Scientist: A methionine sits between glutamates on a helix of our target, the acyl carrier protein of Synechococcus sp. What does a nanobody need to fit a surface that is both greasy and acidic?

The target sequence is: MSQEILEKVRSIVAEQLSVDAAEVKPESNFQNDLGADSLDTVELVMALEEAFDIEIPDEAAEGIATVGDAVSYIQEKKG

The starting nanobody is: DVQLVESGGGLVQPGGSLRLSCAASESISSARYYAWYRQGPGEQRELVAVITHSGKAVYADSVKGRFTISRDNAKNMVYLLMSNLRPEDTAVYYCNRIRGNPWGQGTQVTVSS

Modelled complex:
């Protein structure tokens, strides 16, 4: 897992969901652990797409439930 | 930039319905997301509904079950069907593709008896 990608993802998640970065761990679930609703999740995906200049199709976004899932997807696309 | 023209607003009684339309100057299939936002008096613009290229729709909790966003790629139109309207839905409604596109003039929705 790229530490650079993880740190950037953690920063974006903390800002978007208004949580402490210390609460954002690879195993953290956006909805269950970090309090994201469905609209928060869409906004988060869009922020990640912009920050990393990538596309996240709807079916890929459905598989992104945790911070680690997001990092893994970004690593695969930047690869 | 895509030029977006909102229409379909008006004055409606509580419990009523309206369908807002958003006409785009170029193909809407080129953007991954379209959204409706609204801005009430003295308030910041807030995201209300999003529709993706694949047709997945996501809504703010305050409108879930009452509003339906849709897109018609053949007509270059995005719609917001609003039902069971409430006074708190009163706002100027805007459509936009998310990120970097200029805002249109919006369309006023007023829910009042």

Colleague: Every structure and binding outcome here is predicted, and none is measured. Numbering runs sequentially along each chain, without an antibody scheme. The starting design has no reliably modelled position on the target.

Scientist: What does p.Ile98Leu/p.Asn101Glu do in the binder's CDR3?

Colleague: Predicted binding is greatly improved, and this mutant becomes the running best. The nanobody now docks, with its Leu98 against target Glu43 and Met46, while its Glu101 finds no lasting partner. Leucine branches farther from the backbone than isoleucine, which may fit better beside the methionine, though the two replacements are not separated.

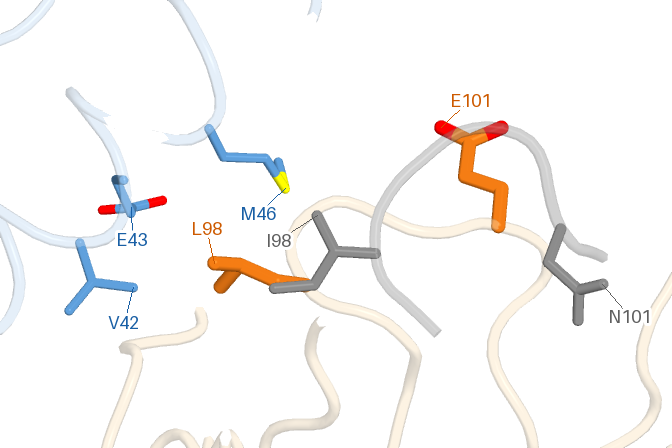
The binder's p.Ile98Leu/p.Asn101Glu is shown with old side chains in gray, new ones in orange, and target Val42, Glu43 and Met46 in blue. The close-ups each come from a single predicted structure, whose polar contacts are dashed; the text follows the consensus of the predictions, so the two can differ.

Scientist: Building on that, how does p.Val58Ala/p.Arg99Tyr fare?

Colleague: It is a poorer predicted binder. In CDR2, binder Val58 rests on target Ser38, Leu39 and Val42. Alanine no longer reaches Val42, although binder Val50 picks it up. In CDR3, Tyr99 keeps arginine's contact with target Met46 and adds packing and a hydrogen bond to target Glu43. The shorter side chain at 58 may outweigh those gains, but either replacement could be responsible.

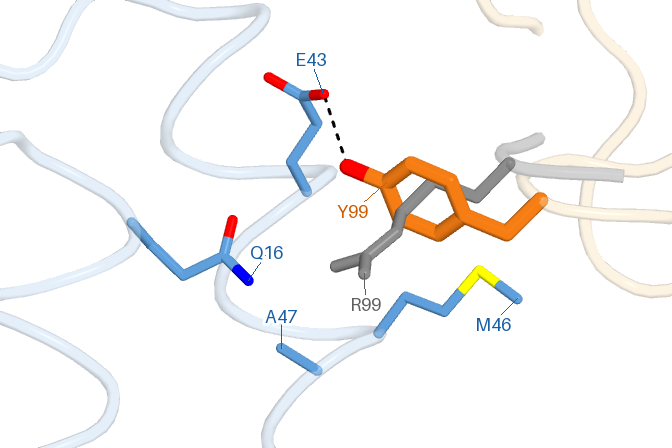
The binder's p.Arg99Tyr appears with target Gln16, Glu43, Met46 and Ala47.

Scientist: And p.Arg99Asn alone?

Colleague: Predicted binding is essentially unchanged, so arginine stays. Both side chains lie against target Met46, suggesting that this position can do without a positive charge.

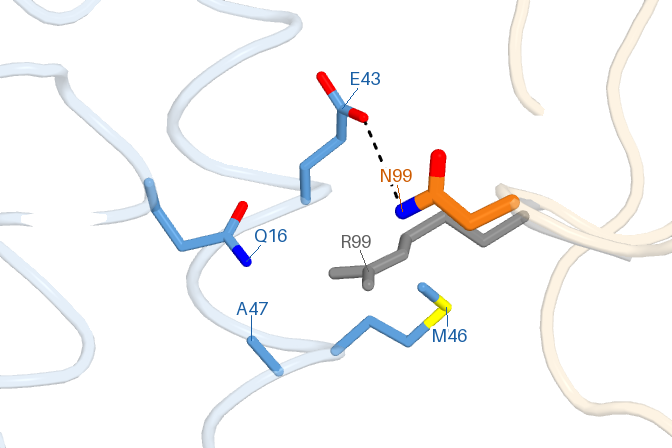
Target Gln16, Glu43, Met46 and Ala47 are drawn around the binder's p.Arg99Asn.

Scientist: What about p.Ser54Asn/p.Val58Lys/p.Leu98Thr?

Colleague: Predicted binding is sharply reduced, and no dependable complex emerges. In the running best, CDR2's Ser54 hydrogen-bonds to target Asp58, while binder Val58 and Leu98 cover the helical face from target Ser38 to Met46. A charge near target Leu39 and Val42, or a short polar residue beside Met46, could spoil that packing.

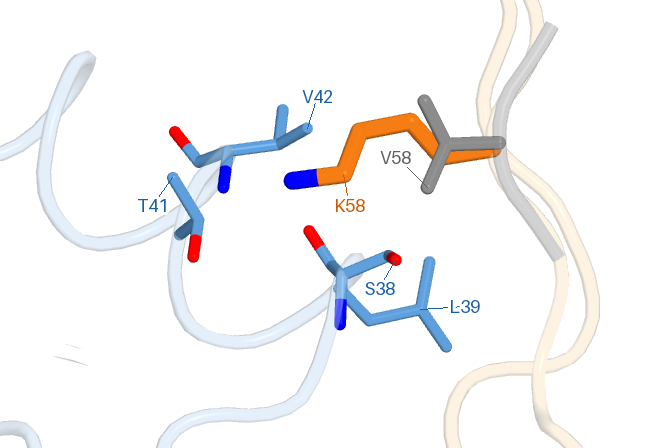
The binder's p.Val58Lys is laid onto the earlier design's pose, beside target Ser38, Leu39, Thr41 and Val42.

Scientist: What happens with p.Val58Phe?

Colleague: It leaves predicted binding about the same, and valine is retained. The ring touches target Ser38 and Val42 but gives up Leu39, while binder Val50 gains contact with Val42. There seems to be room for a larger hydrophobic group, but no reward for it.

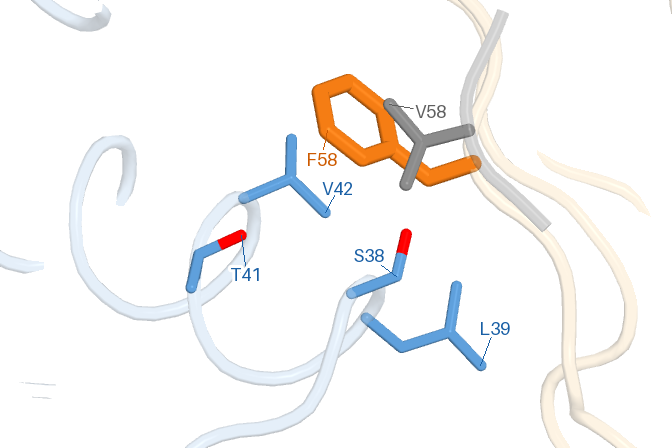
The binder's p.Val58Phe is shown with target Ser38, Leu39, Thr41 and Val42.

Scientist: And next door in CDR2, p.Tyr59Asn?

Colleague: Predicted binding is effectively unchanged, and the replacement is not kept. Tyrosine and asparagine both merely graze target Leu39, so the ring probably adds little to the interface.

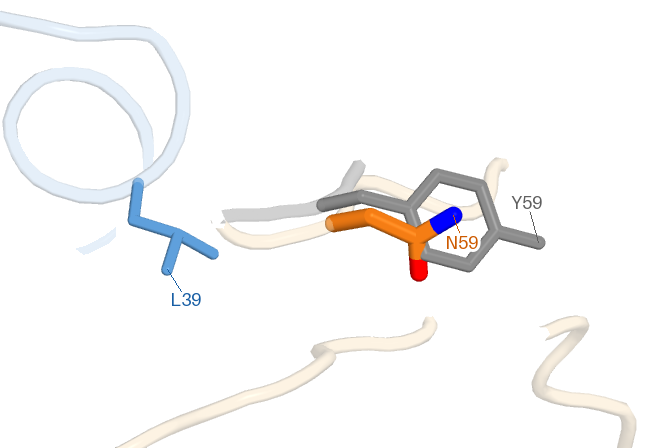
The binder's p.Tyr59Asn appears beside target Leu39.

Scientist: How does p.Arg32Tyr/p.Lys56Arg/p.Arg99Gly compare?

Colleague: This mutant is a much poorer predicted binder and cannot be placed with confidence. Beforehand, CDR1's Arg32 forms a salt bridge with target Glu49 and a hydrogen bond to the backbone of target Ile56. CDR2's Lys56 skims target Asp58 and Glu62, and binder Arg99 leans on target Met46. Tyrosine cannot make that salt bridge, and glycine has no side chain to pack, so there are several plausible causes.

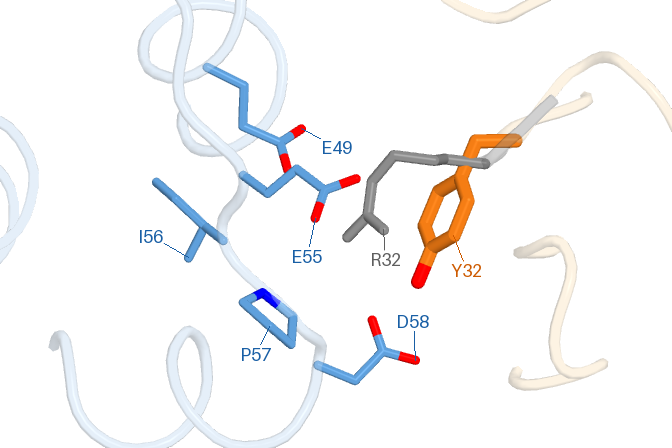
The binder's p.Arg32Tyr is drawn with target Glu49, Glu55, Ile56, Pro57 and Asp58.

Scientist: What does p.Tyr33Val do in CDR1?

Colleague: Predicted binding is greatly reduced. Binder Tyr33 lies across target Val42, Met46 and Glu49 and hydrogen-bonds to that glutamate, whereas with valine the nanobody has no convincing placement. This single replacement shows that the position matters, probably because tyrosine offers both a broad nonpolar face and a polar tip.

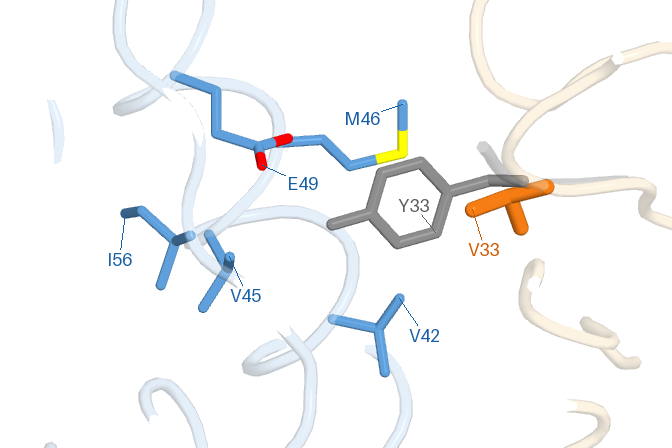
Target Val42, Val45, Met46, Glu49 and Ile56 frame the binder's p.Tyr33Val.

Scientist: What about p.Arg32Lys/p.Tyr34Leu/p.Ser54Gly?

Colleague: It is a better predicted binder, and all three replacements carry forward. Binder Lys32 preserves the salt bridge to target Glu49 and the hydrogen bond to the target Ile56 backbone. CDR1's position 34 has no persistent contact before or after, and binder Gly54 only brushes target Asp58, where serine makes a hydrogen bond. These contacts don't explain the gain.

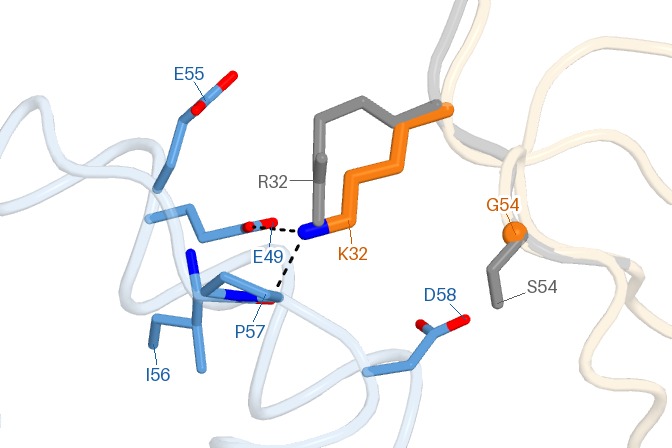
The binder's p.Arg32Lys/p.Ser54Gly appears with target Glu49, Glu55, Ile56, Pro57 and Asp58.

Scientist: And p.Ala31Ile on that background?

Colleague: Predicted binding is improved, making this the running best. Neither residue at this CDR1 position holds a contact with the target, but binder Val50 now meets target Val42. The effect may be indirect, perhaps through the shape of the loop.

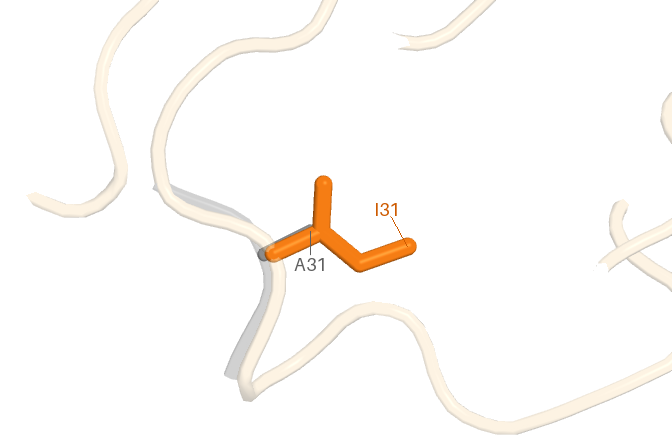
The binder's p.Ala31Ile is shown with no target residue close enough to draw.

Scientist: How does p.Tyr59Phe/p.Leu98Val fare?

Colleague: It is a far poorer predicted binder. Binder Val98 still meets target Met46 but loses Glu43, and position 59 goes from grazing target Ser38 and Leu39 to grazing only Leu39. Elsewhere, binder Tyr33, Val50 and Lys56 lose their packing against target Glu49, Val42 and Asp58, respectively. Since position 59 tolerates asparagine, the shortened side chain at 98 is the likelier cause, though it is not isolated.

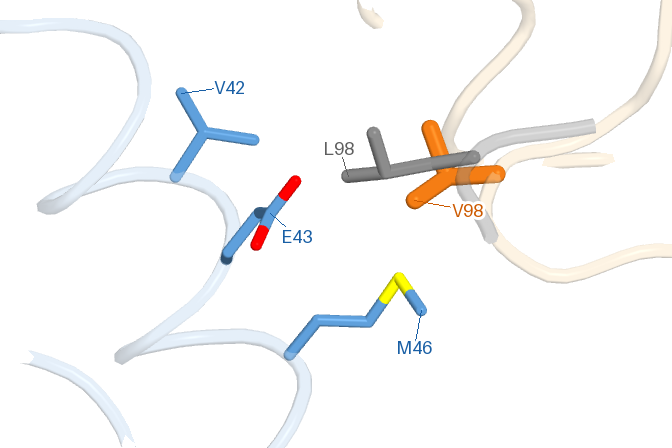
The binder's p.Leu98Val is drawn beside target Val42, Glu43 and Met46.

Scientist: And p.Gly54Val/p.Leu98Val?

Colleague: Predicted binding is again strongly reduced, this time with no trustworthy docking. Valine may be too short to reproduce binder Leu98's fit against target Glu43 and Met46. At binder position 54, it could also crowd the spot where glycine passes target Asp58.

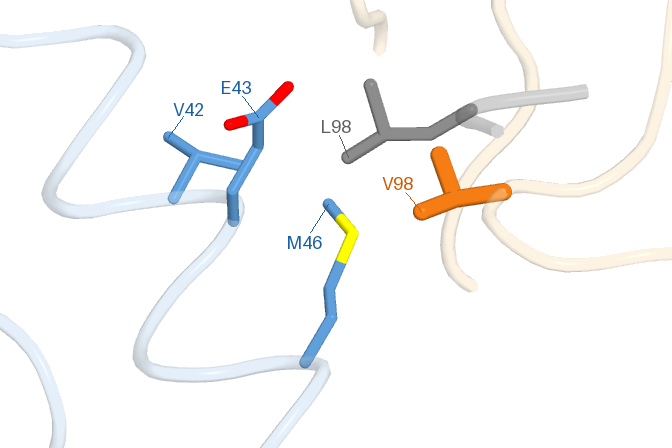
Target Val42, Glu43 and Met46 are shown with this mutant's p.Leu98Val.

Scientist: What comes of p.Ala57Gln in CDR2?

Colleague: Predicted binding is about unchanged, so alanine remains. Neither side chain engages the target consistently. Binder Val50 loses touch with target Val42, which suggests that this contact alone is not decisive.

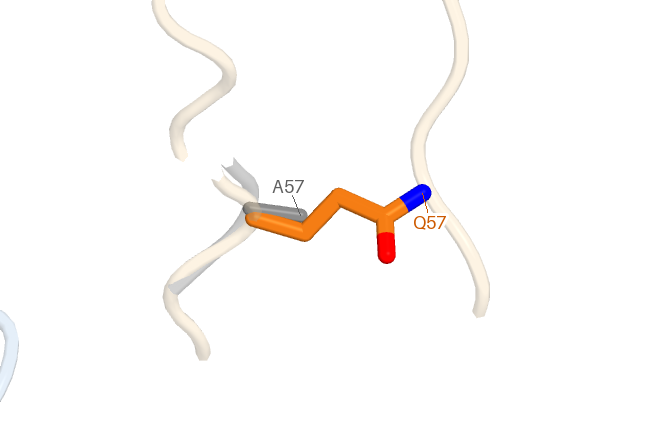
The binder's p.Ala57Gln appears with no target residue near enough to include.

Scientist: What about p.Lys32Arg/p.Tyr33Lys?

Colleague: That mutant is a much poorer predicted binder. Binder Arg32 keeps lysine's salt bridge and backbone hydrogen bond and adds a salt bridge to target Glu55. Binder Lys33 pairs with target Glu49 and touches Val42, but lacks tyrosine's contact with Met46. Binder Arg99 gains target Glu50, while binder Lys56 and Leu98 stop packing against target Asp58 and Glu43, respectively. Arginine at 32 is compatible with earlier docked designs, so I infer that extra charge pairs cannot make up for the missing ring.

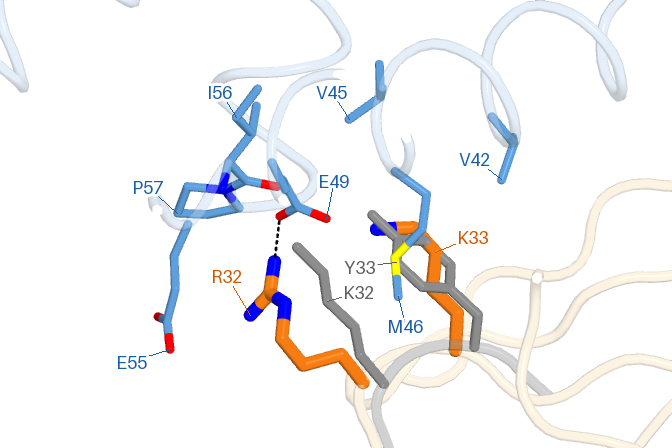
The binder's p.Lys32Arg/p.Tyr33Lys is drawn with target residues including Val42, Met46, Glu49 and Glu55.

Scientist: How does p.Tyr33Ala/p.Leu98Phe compare?

Colleague: Predicted binding is severely reduced, and the nanobody's position becomes uncertain. Binder Tyr33 and Leu98 both bear on target Met46 in the running best. Alanine removes the ring and hydroxyl from one position, and a bulky ring at the other apparently cannot compensate, or may itself fit badly.

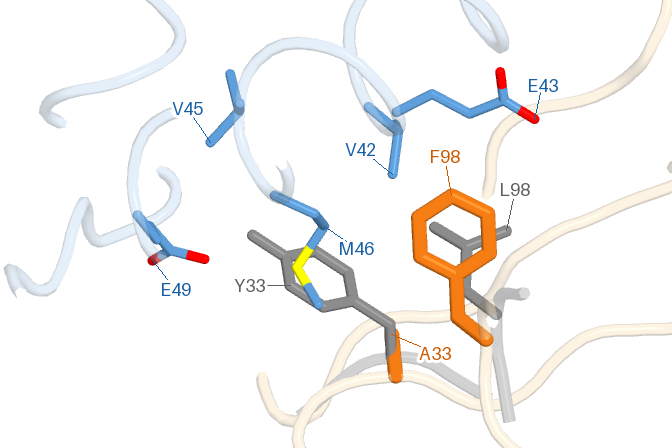
The binder's p.Tyr33Ala/p.Leu98Phe appears with target Val42, Glu43, Val45, Met46 and Glu49.

Scientist: And p.Tyr33Trp by itself?

Colleague: It is a far poorer predicted binder. Tryptophan covers target Val42, Met46 and Glu49 and even reaches Val45, but the hydrogen bond to Glu49 disappears. Binder Val50 also loses target Val42, and binder Leu98 loses target Glu43. An aromatic ring alone seems insufficient: the larger one lacks tyrosine's hydroxyl and may push neighbouring contacts apart.

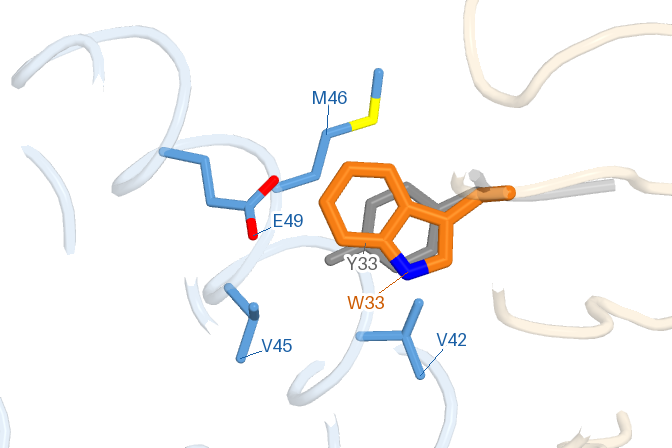
Target Val42, Val45, Met46 and Glu49 surround the binder's p.Tyr33Trp.

Scientist: What does p.Lys56Leu/p.Val58Thr do?

Colleague: Predicted binding is improved, and both replacements are kept. Binder Lys56 rests on target Asp58 and forms a salt bridge with target Glu62, whereas leucine packs against both. Binder Thr58, similar in shape to valine, retains target Ser38, Leu39 and Val42. An exposed salt bridge may be worth less than close packing, and a hydroxyl may suit the neighbourhood of Ser38, but neither replacement can take sole credit.

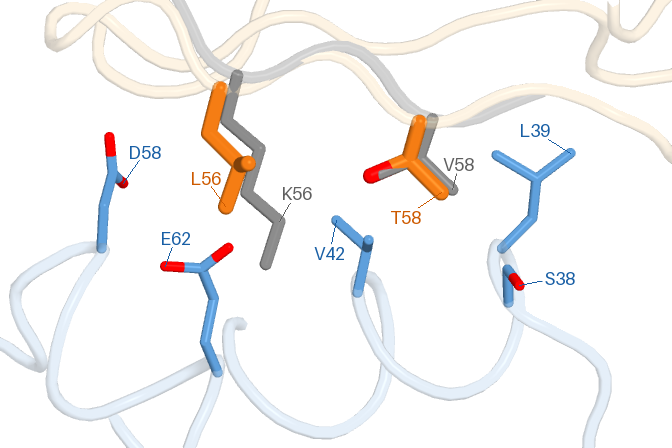
The binder's p.Lys56Leu/p.Val58Thr is shown with target Ser38, Leu39, Val42, Asp58 and Glu62.

Scientist: Which design is best overall?

Colleague: That last mutant, which carries p.Ala31Ile/p.Arg32Lys/p.Tyr34Leu/p.Ser54Gly/p.Lys56Leu/p.Val58Thr/p.Ile98Leu/p.Asn101Glu. It is a far better predicted binder than the start, with a confidently modelled interface.

Its sequence is: DVQLVESGGGLVQPGGSLRLSCAASESISSIKYLAWYRQGPGEQRELVAVITHGGLATYADSVKGRFTISRDNAKNMVYLLMSNLRPEDTAVYYCNRLRGEPWGQGTQVTVSS

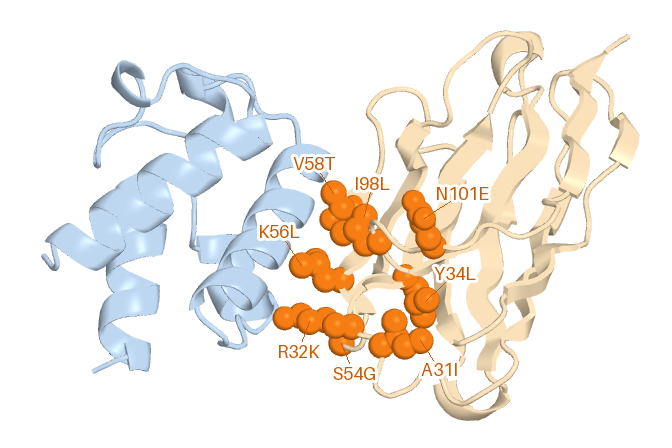
The whole final complex shows the target in pale blue and the binder in pale orange, with side chains that differ from the start as orange spheres.

Scientist: So what does this target want from a binder?

Colleague: The predictions favor a snug cover over target Val42 and Met46. That means tyrosine at binder position 33, which also hydrogen-bonds to target Glu49, and leucine at 98, spanning target Glu43 and Met46. Beside them, they favor a positive side chain at 32 that reaches target Glu49 and the Ile56 backbone. In CDR2, the favored pair is leucine at 56, against target Asp58 and Glu62, and compact threonine at 58, against target Ser38, Leu39 and Val42.

Other contacts support these in the final model. Framework Leu47 meets target Leu39 and Glu43, and binder Val50 meets target Val42. Binder Thr52 and Lys64 hydrogen-bond to target Asp58 and Ser38, respectively. Binder Arg99 engages target Gln16, Glu43 and Met46, although asparagine does about as well there in an earlier design.

The predictions argue against exchanging binder Tyr33 for something smaller, larger or charged. They also disfavor beta-branched or bulky residues at 98, though that evidence comes only from combined replacements. Even on this acidic target, they favor preserving the packing around Met46 over adding salt bridges at its expense.